Engineer: The target is a thiol reductase thioredoxin from Paenibacillus.

Target sequence: MQELTEQQALELASQSGEAAAIYIYTPLCGTCRMGRRMLETALPLLPDHMTYALNINFAPRFVQAYEITSVPCLIVFEAWRVKSPRMLYRMESVQRILEHIRSVIV

Starting minibinder: NDFEEFEFPENDEKVRALAEAVNYNLRKVVETGDLRLLRGVRIYINSAAESGGVEKAEKARRYLAEVEKKLAAQ

This is the structural model for those sequences.
């Protein structure tokens, strides 16, 4: 799962054309480690090159722009950026993660 | 506009990561004047407190309160 800089995340979030998912986390977070494991389990079941990671500690503009309230957070963007992006904060299962990401693919 | 950097006496990776996150975001606030950019730092500090780093989180929280007070006086 590719790590983004803040500038790359801002560009990805604003550019239309392809659906995207960004996993927002911090290294010193136990629930973020658990959520990351579940997300990585889901990755083989998703299109390549659509799911990314962002370290919140170095992303203050992104956090403010998208009003992120806690970590971990899985934010998804539809291809044309017509609808507001949607956040998932409770990563209860691999299936819930798949449903969240797949909601912006089709 | 110059803030004393946030430091811990301890020299481990987790402590350095917390201090780095605090200082990085404070530099962004100073550059832009936008206190809303501290949202991410507060999220990180709250997560650290929940993970058992209560003393480190309280120290960071007190530091941010002093910085916010100074910025509000501008």
């Amino acid at each position: 799962m590719q790590e983004l800089t803040e500038q790359q995340a801002l560009e990805l979030a604003s550019q239309s054309g392809e659906a995207a998912a960004i996993y927002i986390y911090t290294p010193l977070c136990g629930t973020c480690r658990m959520g990351r494991r579940m997300l990585e389990t889901a990755l083989p079941l998703l299109p390549d090159h659509m799911t990314y990671a962002l370290n919140i500690n170095f992303a203050p503009r992104f956090v403010q722009a998208y009003e992120i309230t806690s970590v971990p957070c899985l934010i998804v963007f539809e291809a044309w950026r017509v609808k507001s992006p949607r956040m998932l904060y409770r990563m209860e299962s691999v299936q819930r993660i798949l449903e969240h990401i797949r909601s912006v693919i089709v | 506009n110059d803030f004393e950097e946030f430091e811990f006496p301890e020299n481990d990776e987790k402590v350095r990561a917390l201090a780095e996150a605090v200082n990085y975001n404070l530099r962004k606030v100073v550059e832009t004047g936008d206190l809303r950019l501290l949202r991410g730092v507060r999220i990180y500090i709250n997560s650290a407190a929940e993970s058992g780093g209560v003393e480190k989180a309280e120290k960071a929280r007190r530091y941010l309160a002093e910085v916010e007070k100074k910025l509000a006086a501008q």

All structures and binding effects here are computed estimates, unconfirmed by experiment.

Gain, loss or no change from L37W, in the binder's second helix?

Analyst: Leu37 rests against the target's Pro60 and Arg61. The prediction is a loss, with no reliable placement of the binder. Tryptophan may be too bulky for that spot.

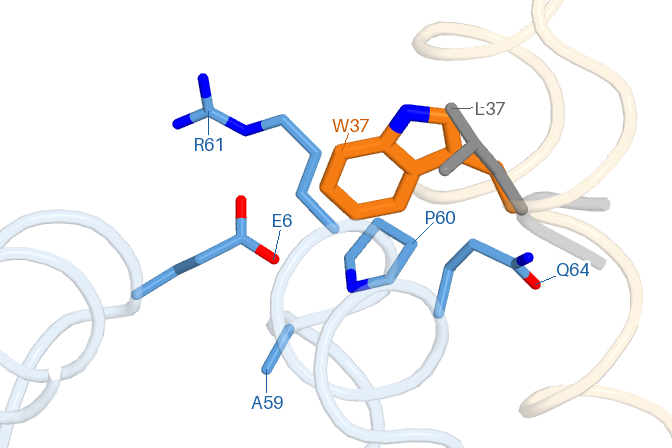
L37W overlaid on the earlier pose near target Pro60 and Arg61, with the old side chain gray, the new one orange and target residues blue. Each close-up shows one of several predicted models, with close polar atoms joined by dashes; some don't hold up in repeat predictions, and the text doesn't count them.

Engineer: What verdict would you give A17Q, in the first helix?

Analyst: Ala17 only grazes the target's Leu28. Neutral; predicted binding is flat. Glutamine brushes target Pro27 instead, apparently trading one marginal contact for another, so alanine stays.

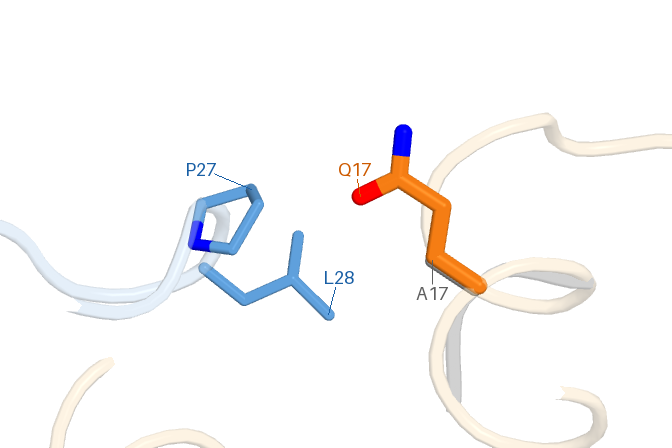
A17Q beside target Pro27 and Leu28.

Engineer: What is the expected outcome of A21V?

Analyst: Ala21, in the first helix, sits against the target's Asn57. Binding is likely impaired, and no dependable pose is predicted. Valine's branched side chain may crowd a close approach, and it also suits a helix less well.

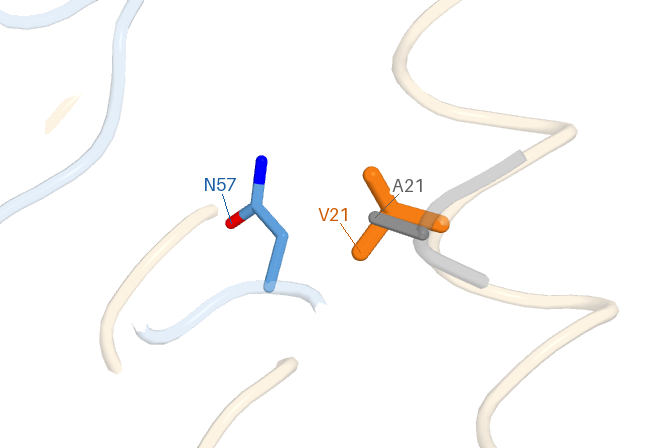
A21V beside target Asn57.

Engineer: Gain, loss or no change from I43Y+Y44W?

Analyst: Both are in the second helix. Ile43 nestles among the target's Ile56, Thr69, Ser70 and Val71, while Tyr44 meets target Thr26, Leu28 and Asn57. A predicted loss, with the binding pose uncertain. The larger side chains may not fit, though neither edit can be blamed alone.

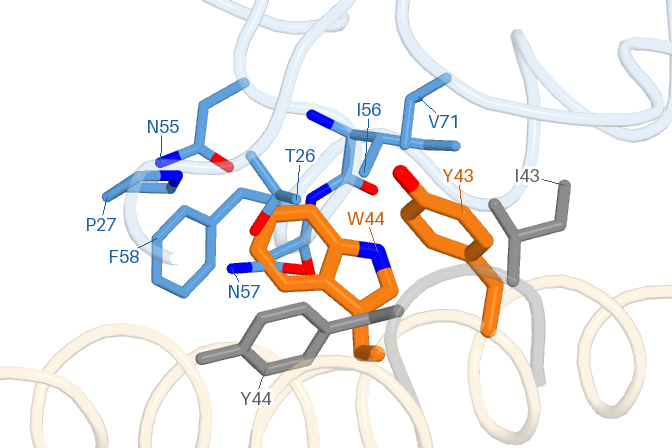
I43Y+Y44W overlaid on the earlier pose near target Thr26, Ile56, Asn57 and Val71.

Engineer: Your verdict on L37F+R39K?

Analyst: On the second helix, Leu37 contacts the target's Pro60 and Arg61, and Arg39 leans on target Val63. Unfavourable; predicted binding goes down. There is no trustworthy pose to explain it. An aromatic ring at 37 may again fit poorly, but the lysine could also be responsible.

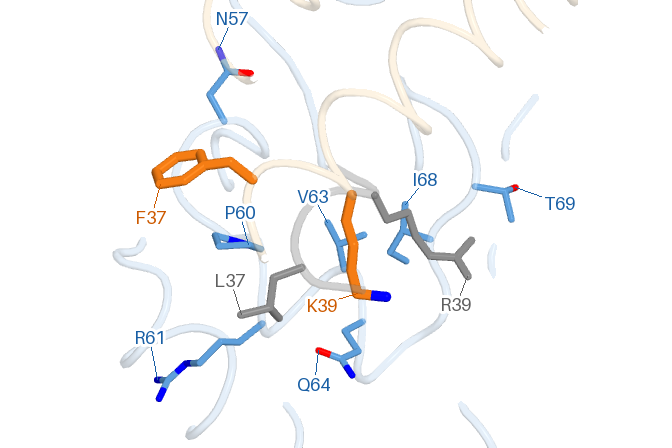
L37F+R39K near target Pro60, Arg61, Val63 and Gln64.

Engineer: How should Y44I compare with the starting design?

Analyst: Tyr44 lies against the target's Thr26, Leu28 and Asn57. Predicted binding is greatly improved, making this the best design so far. Ile44 contacts target Ile56 and Asn57. Elsewhere, binder Leu18 meets target Leu28 as binder Lys14 eases off it, binder Ser47 reaches target Cys29, and binder Arg39 hydrogen-bonds to the backbone of target Ile68. A smaller hydrophobic side chain probably lets both helices settle more snugly.

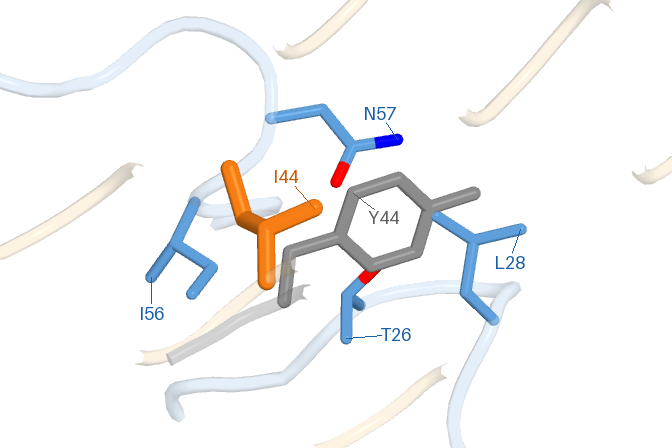
Y44I among target Thr26, Leu28, Ile56 and Asn57.

Engineer: With Ile44 carried forward, is L37T+R39L a gain, a loss or no change?

Analyst: Leu37 now touches the target's Pro60, Arg61 and Gln64. Arg39 lies along target Val63 and Glu67, and hydrogen-bonds to target Gln64 and the Ile68 backbone. A large predicted loss. Both replacements only skim the target, and binder Ile43 loses target Ile68. A new hydrogen bond from binder Asp34 to target Gln64 seems too little to replace the lost packing and arginine bonds.

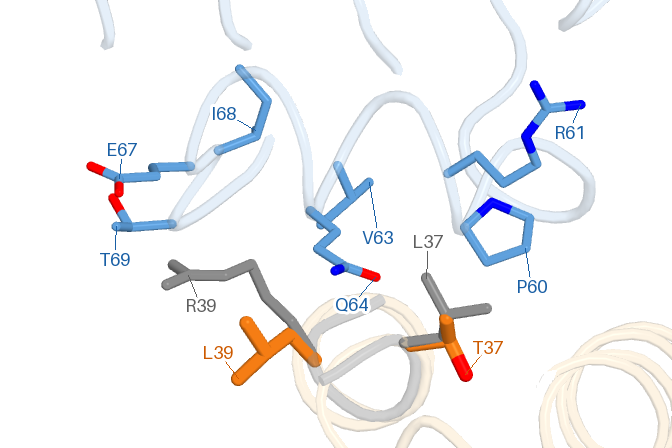
L37T+R39L near target Pro60, Val63, Gln64 and Ile68.

Engineer: What verdict would you give L18I+R36D?

Analyst: Leu18, in the first helix, contacts the target's Leu28, and Arg36, in the second, contacts target Gln64. Strongly unfavourable; predicted binding drops sharply. Both new residues keep those partners, so the contacts don't explain it. The charge reversal or poorer helix formation might contribute.

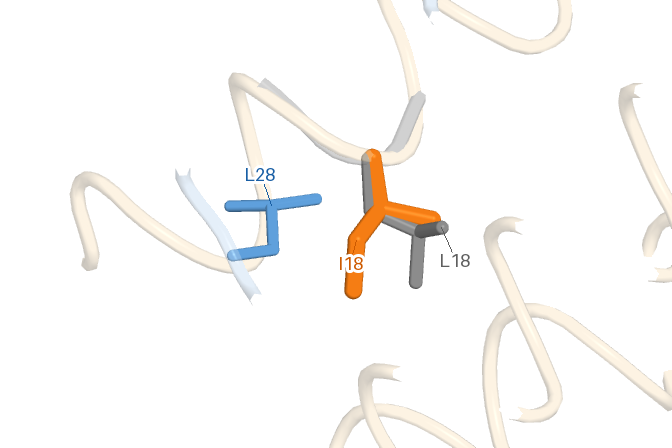
L18I beside target Leu28.

Engineer: What do you expect from A17M+S47A?

Analyst: Ala17 lightly touches the target's Leu28 and Asn57, and Ser47, in the second helix, rests on target Cys29. Binding is expected to improve, and both edits are kept. Met17 lies across target Pro27 and Leu28, while Ala47 stays on Cys29. Methionine may cover that nonpolar loop better, and alanine is less polar and more helix-friendly than serine, but their contributions aren't separated here.

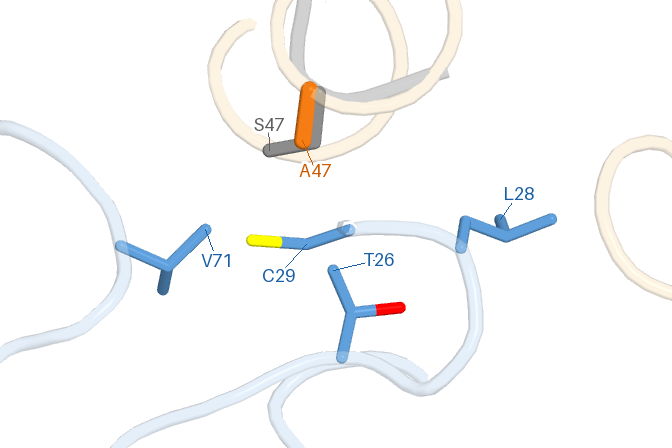
S47A near target Leu28, Cys29 and Val71.

Engineer: Gain, loss or no change from I43N?

Analyst: Ile43 is surrounded by the target's Ile56, Ile68, Thr69, Ser70 and Val71. A large predicted loss, leaving no convincing pose. This largely hydrophobic patch probably cannot repay the cost of stripping water from asparagine's amide.

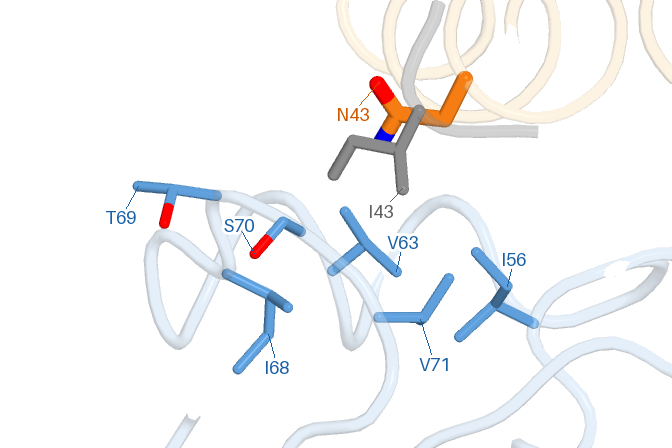
I43N overlaid on the earlier pose among target Ile56, Ile68, Thr69, Ser70 and Val71.

Engineer: Your verdict on E20F?

Analyst: Glu20, in the first helix, lies against the target's Phe58. Unfavourable; modelled binding goes down. Phe20 still meets Phe58, but binder Tyr24 loses target Pro60. The added ring may disturb its neighbour's packing.

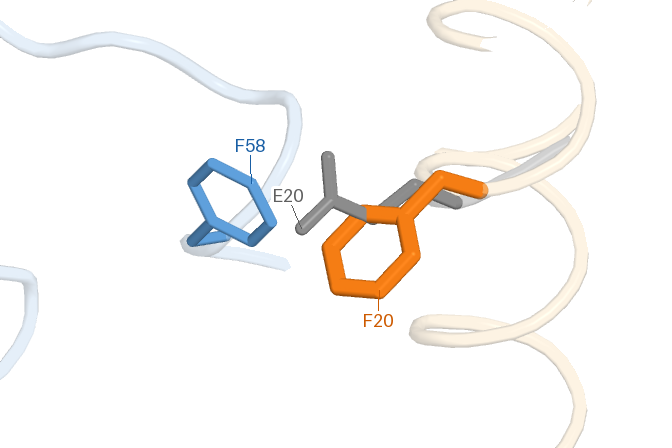
E20F beside target Phe58.

Engineer: How should R39E compare with the best design so far?

Analyst: Arg39 contacts the target's Val63 and Glu67, with hydrogen bonds to its Gln64 and Ile68 backbone. Binding is predicted to be impaired. Glu39 merely brushes Val63, and binder Ile43 loses Ile68, although binder Ala48 gains target Leu28. Glutamate is shorter, cannot donate arginine's hydrogen bonds, and may be repelled by Glu67.

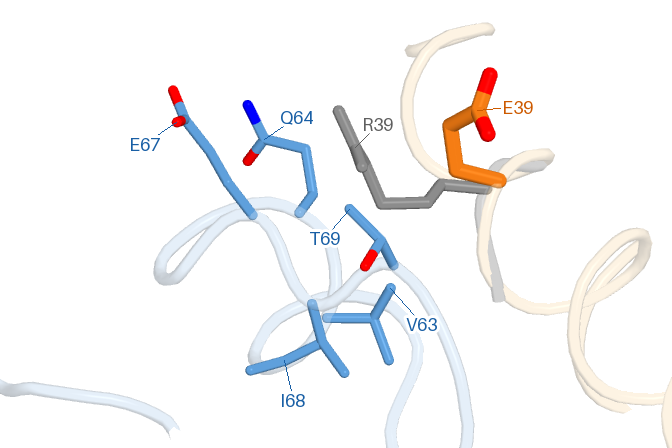
R39E near target Val63, Gln64, Glu67 and Ile68.

Engineer: Gain, loss or no change from K28V+G53E?

Analyst: Lys28, in the first helix, touches the target's Pro60, while Gly53 sits in a binder loop without lasting target contact. A predicted gain, and both edits carry forward. Val28 keeps Pro60 and Glu53 finds no steady partner, so the contacts offer no clear reason. Valine may suit the nonpolar proline ring, or glutamate may alter the binder's loop flexibility or charge.

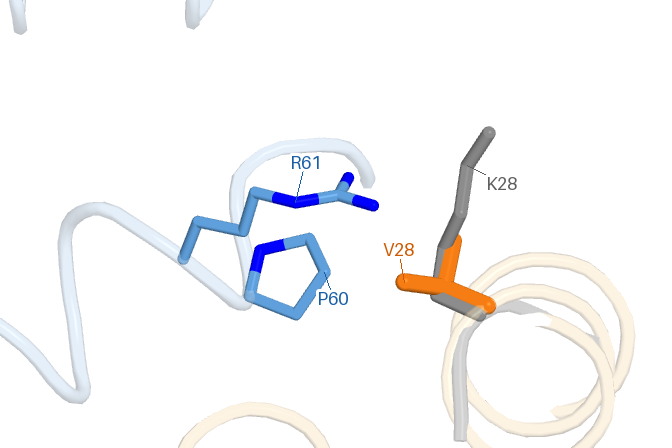
K28V near target Pro60 and Arg61.

Engineer: What verdict would you give K14A+G40L?

Analyst: Lys14, in the first helix, grazes the target's Leu28, and Gly40, in the second, just reaches target Ile56 and Val63. Strongly unfavourable; computed binding falls steeply. Leu40 presses on target Ile56, Ala59, Pro60 and Val63, but the binder's Tyr24, Leu37 and Ile44 lose target Pro60, Arg61 and Ile56, respectively. Leucine may wedge the surfaces apart, though this candidate doesn't isolate it.

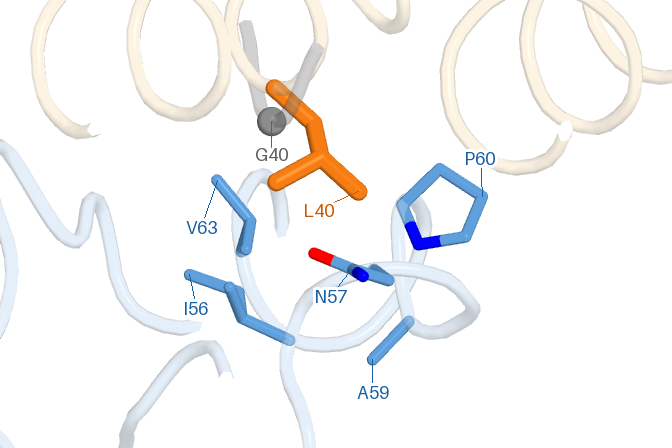
G40L among target Ile56, Ala59, Pro60 and Val63.

Engineer: What is the expected outcome of K14F+E20D?

Analyst: Lys14 has only a glancing contact with the target's Leu28, and Glu20 rests on target Phe58. Predicted binding is comparable, so neither edit is kept. Phe14 settles against Leu28, while the shorter Asp20 hardly reaches Phe58. The effects may cancel, or both may be small.

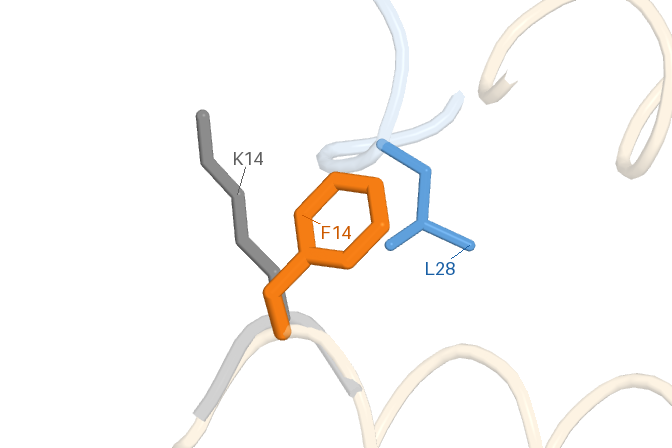
K14F beside target Leu28.

Engineer: Gain, loss or no change from M17Q?

Analyst: Met17 covers the target's Pro27 and Leu28. Essentially no change is predicted, and methionine stays. Gln17 retains only Leu28, which suggests that the Pro27 contact adds little.

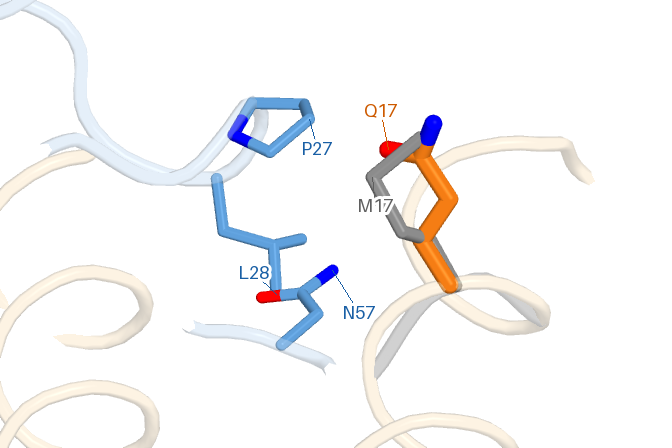
M17Q near target Pro27, Leu28 and Asn57.

Engineer: Your verdict on G40M?

Analyst: Gly40 makes faint contact with the target's Ile56 and Val63. Strongly unfavourable; predicted binding is much weaker. Met40 contacts target Ile56, Ala59, Pro60 and Val63, but binder Leu37 loses target Arg61, and binder Arg39 loses target Val63 and its bond to the Ile68 backbone. This single edit supports the inference that bulk at 40 displaces more useful contacts.

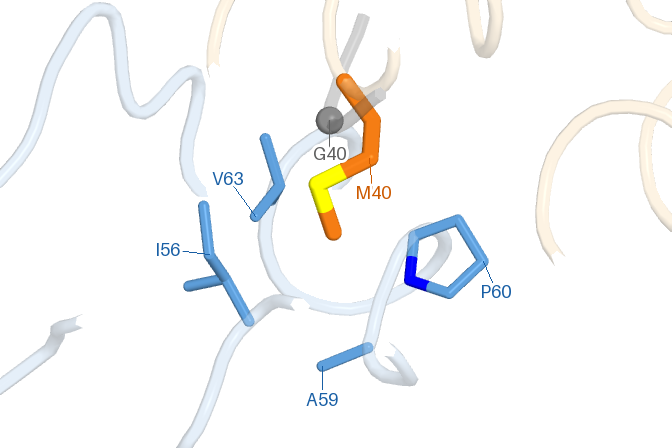
G40M among target Ile56, Ala59, Pro60 and Val63.

Engineer: How should E7T+M17Q compare with the best design so far?

Analyst: Glu7 lies in a binder loop with no persistent target contact, and Met17 touches target Pro27 and Leu28. Binding is expected to be comparable, and neither edit is adopted. Thr7 also lacks a steady partner, Gln17 keeps Leu28, and binder Lys14 now rests there too. This part of the interface seems tolerant.

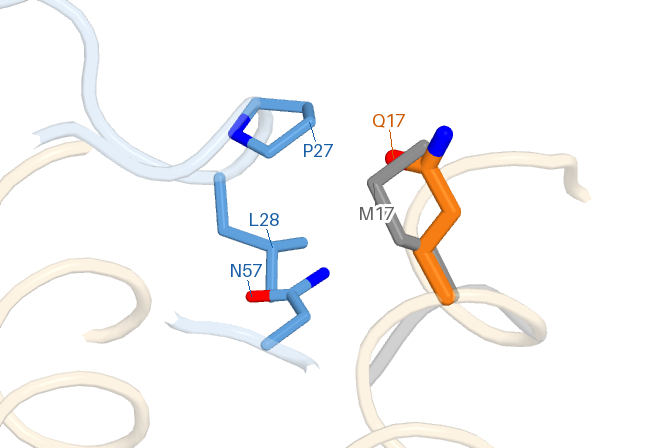
M17Q beside target Pro27, Leu28 and Asn57.

Engineer: Which candidate is best overall?

Analyst: The one carrying A17M+K28V+Y44I+S47A+G53E. It is predicted to bind far better than the start, with a confidently modelled interface.

Its sequence: NDFEEFEFPENDEKVRMLAEAVNYNLRVVVETGDLRLLRGVRIIINAAAESGEVEKAEKARRYLAEVEKKLAAQ

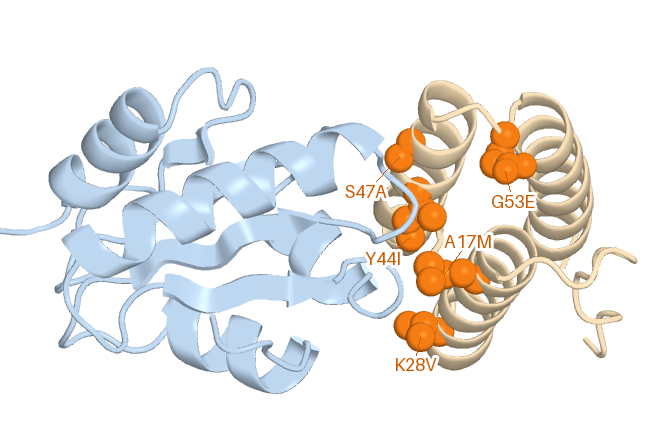
The whole final complex, with the target pale blue, the binder pale orange and side chains that differ from the start as orange spheres.

Engineer: What does this target want from a binder?

Analyst: The predictions favour a close-fitting second helix with moderately sized aliphatic side chains. Binder Ile43 fills the patch formed by target Ile56 and Ile68 through Val71, and isoleucine at 44 does far better than tyrosine. Binder Gly40 appears to leave room for Leu37 to reach target Pro60 and Arg61, and for binder Arg39 to hydrogen-bond to target Gln64 and the Ile68 backbone. Farther along, binder Ala47 meets target Cys29, and binder Ser51 bonds to the backbone of target Leu28 and Gly30.

On the first helix, the favoured design keeps a small Ala21 against target Asn57, whose backbone bonds to binder Asn25. The binder's Glu20, Tyr24 and Val28 cover target Phe58 and Pro60, and its Met17 and Leu18 cover target Leu28, with glutamine about as good at 17. The benefits of A17M+S47A and K28V+G53E are seen only as pairs.

The predictions argue against bulk at binder position 40, valine at 21, tryptophan at 37, phenylalanine at 20, asparagine at 43 and glutamate at 39. They favour judging a side chain by the whole interface, since one that adds contacts of its own can cost its neighbours theirs.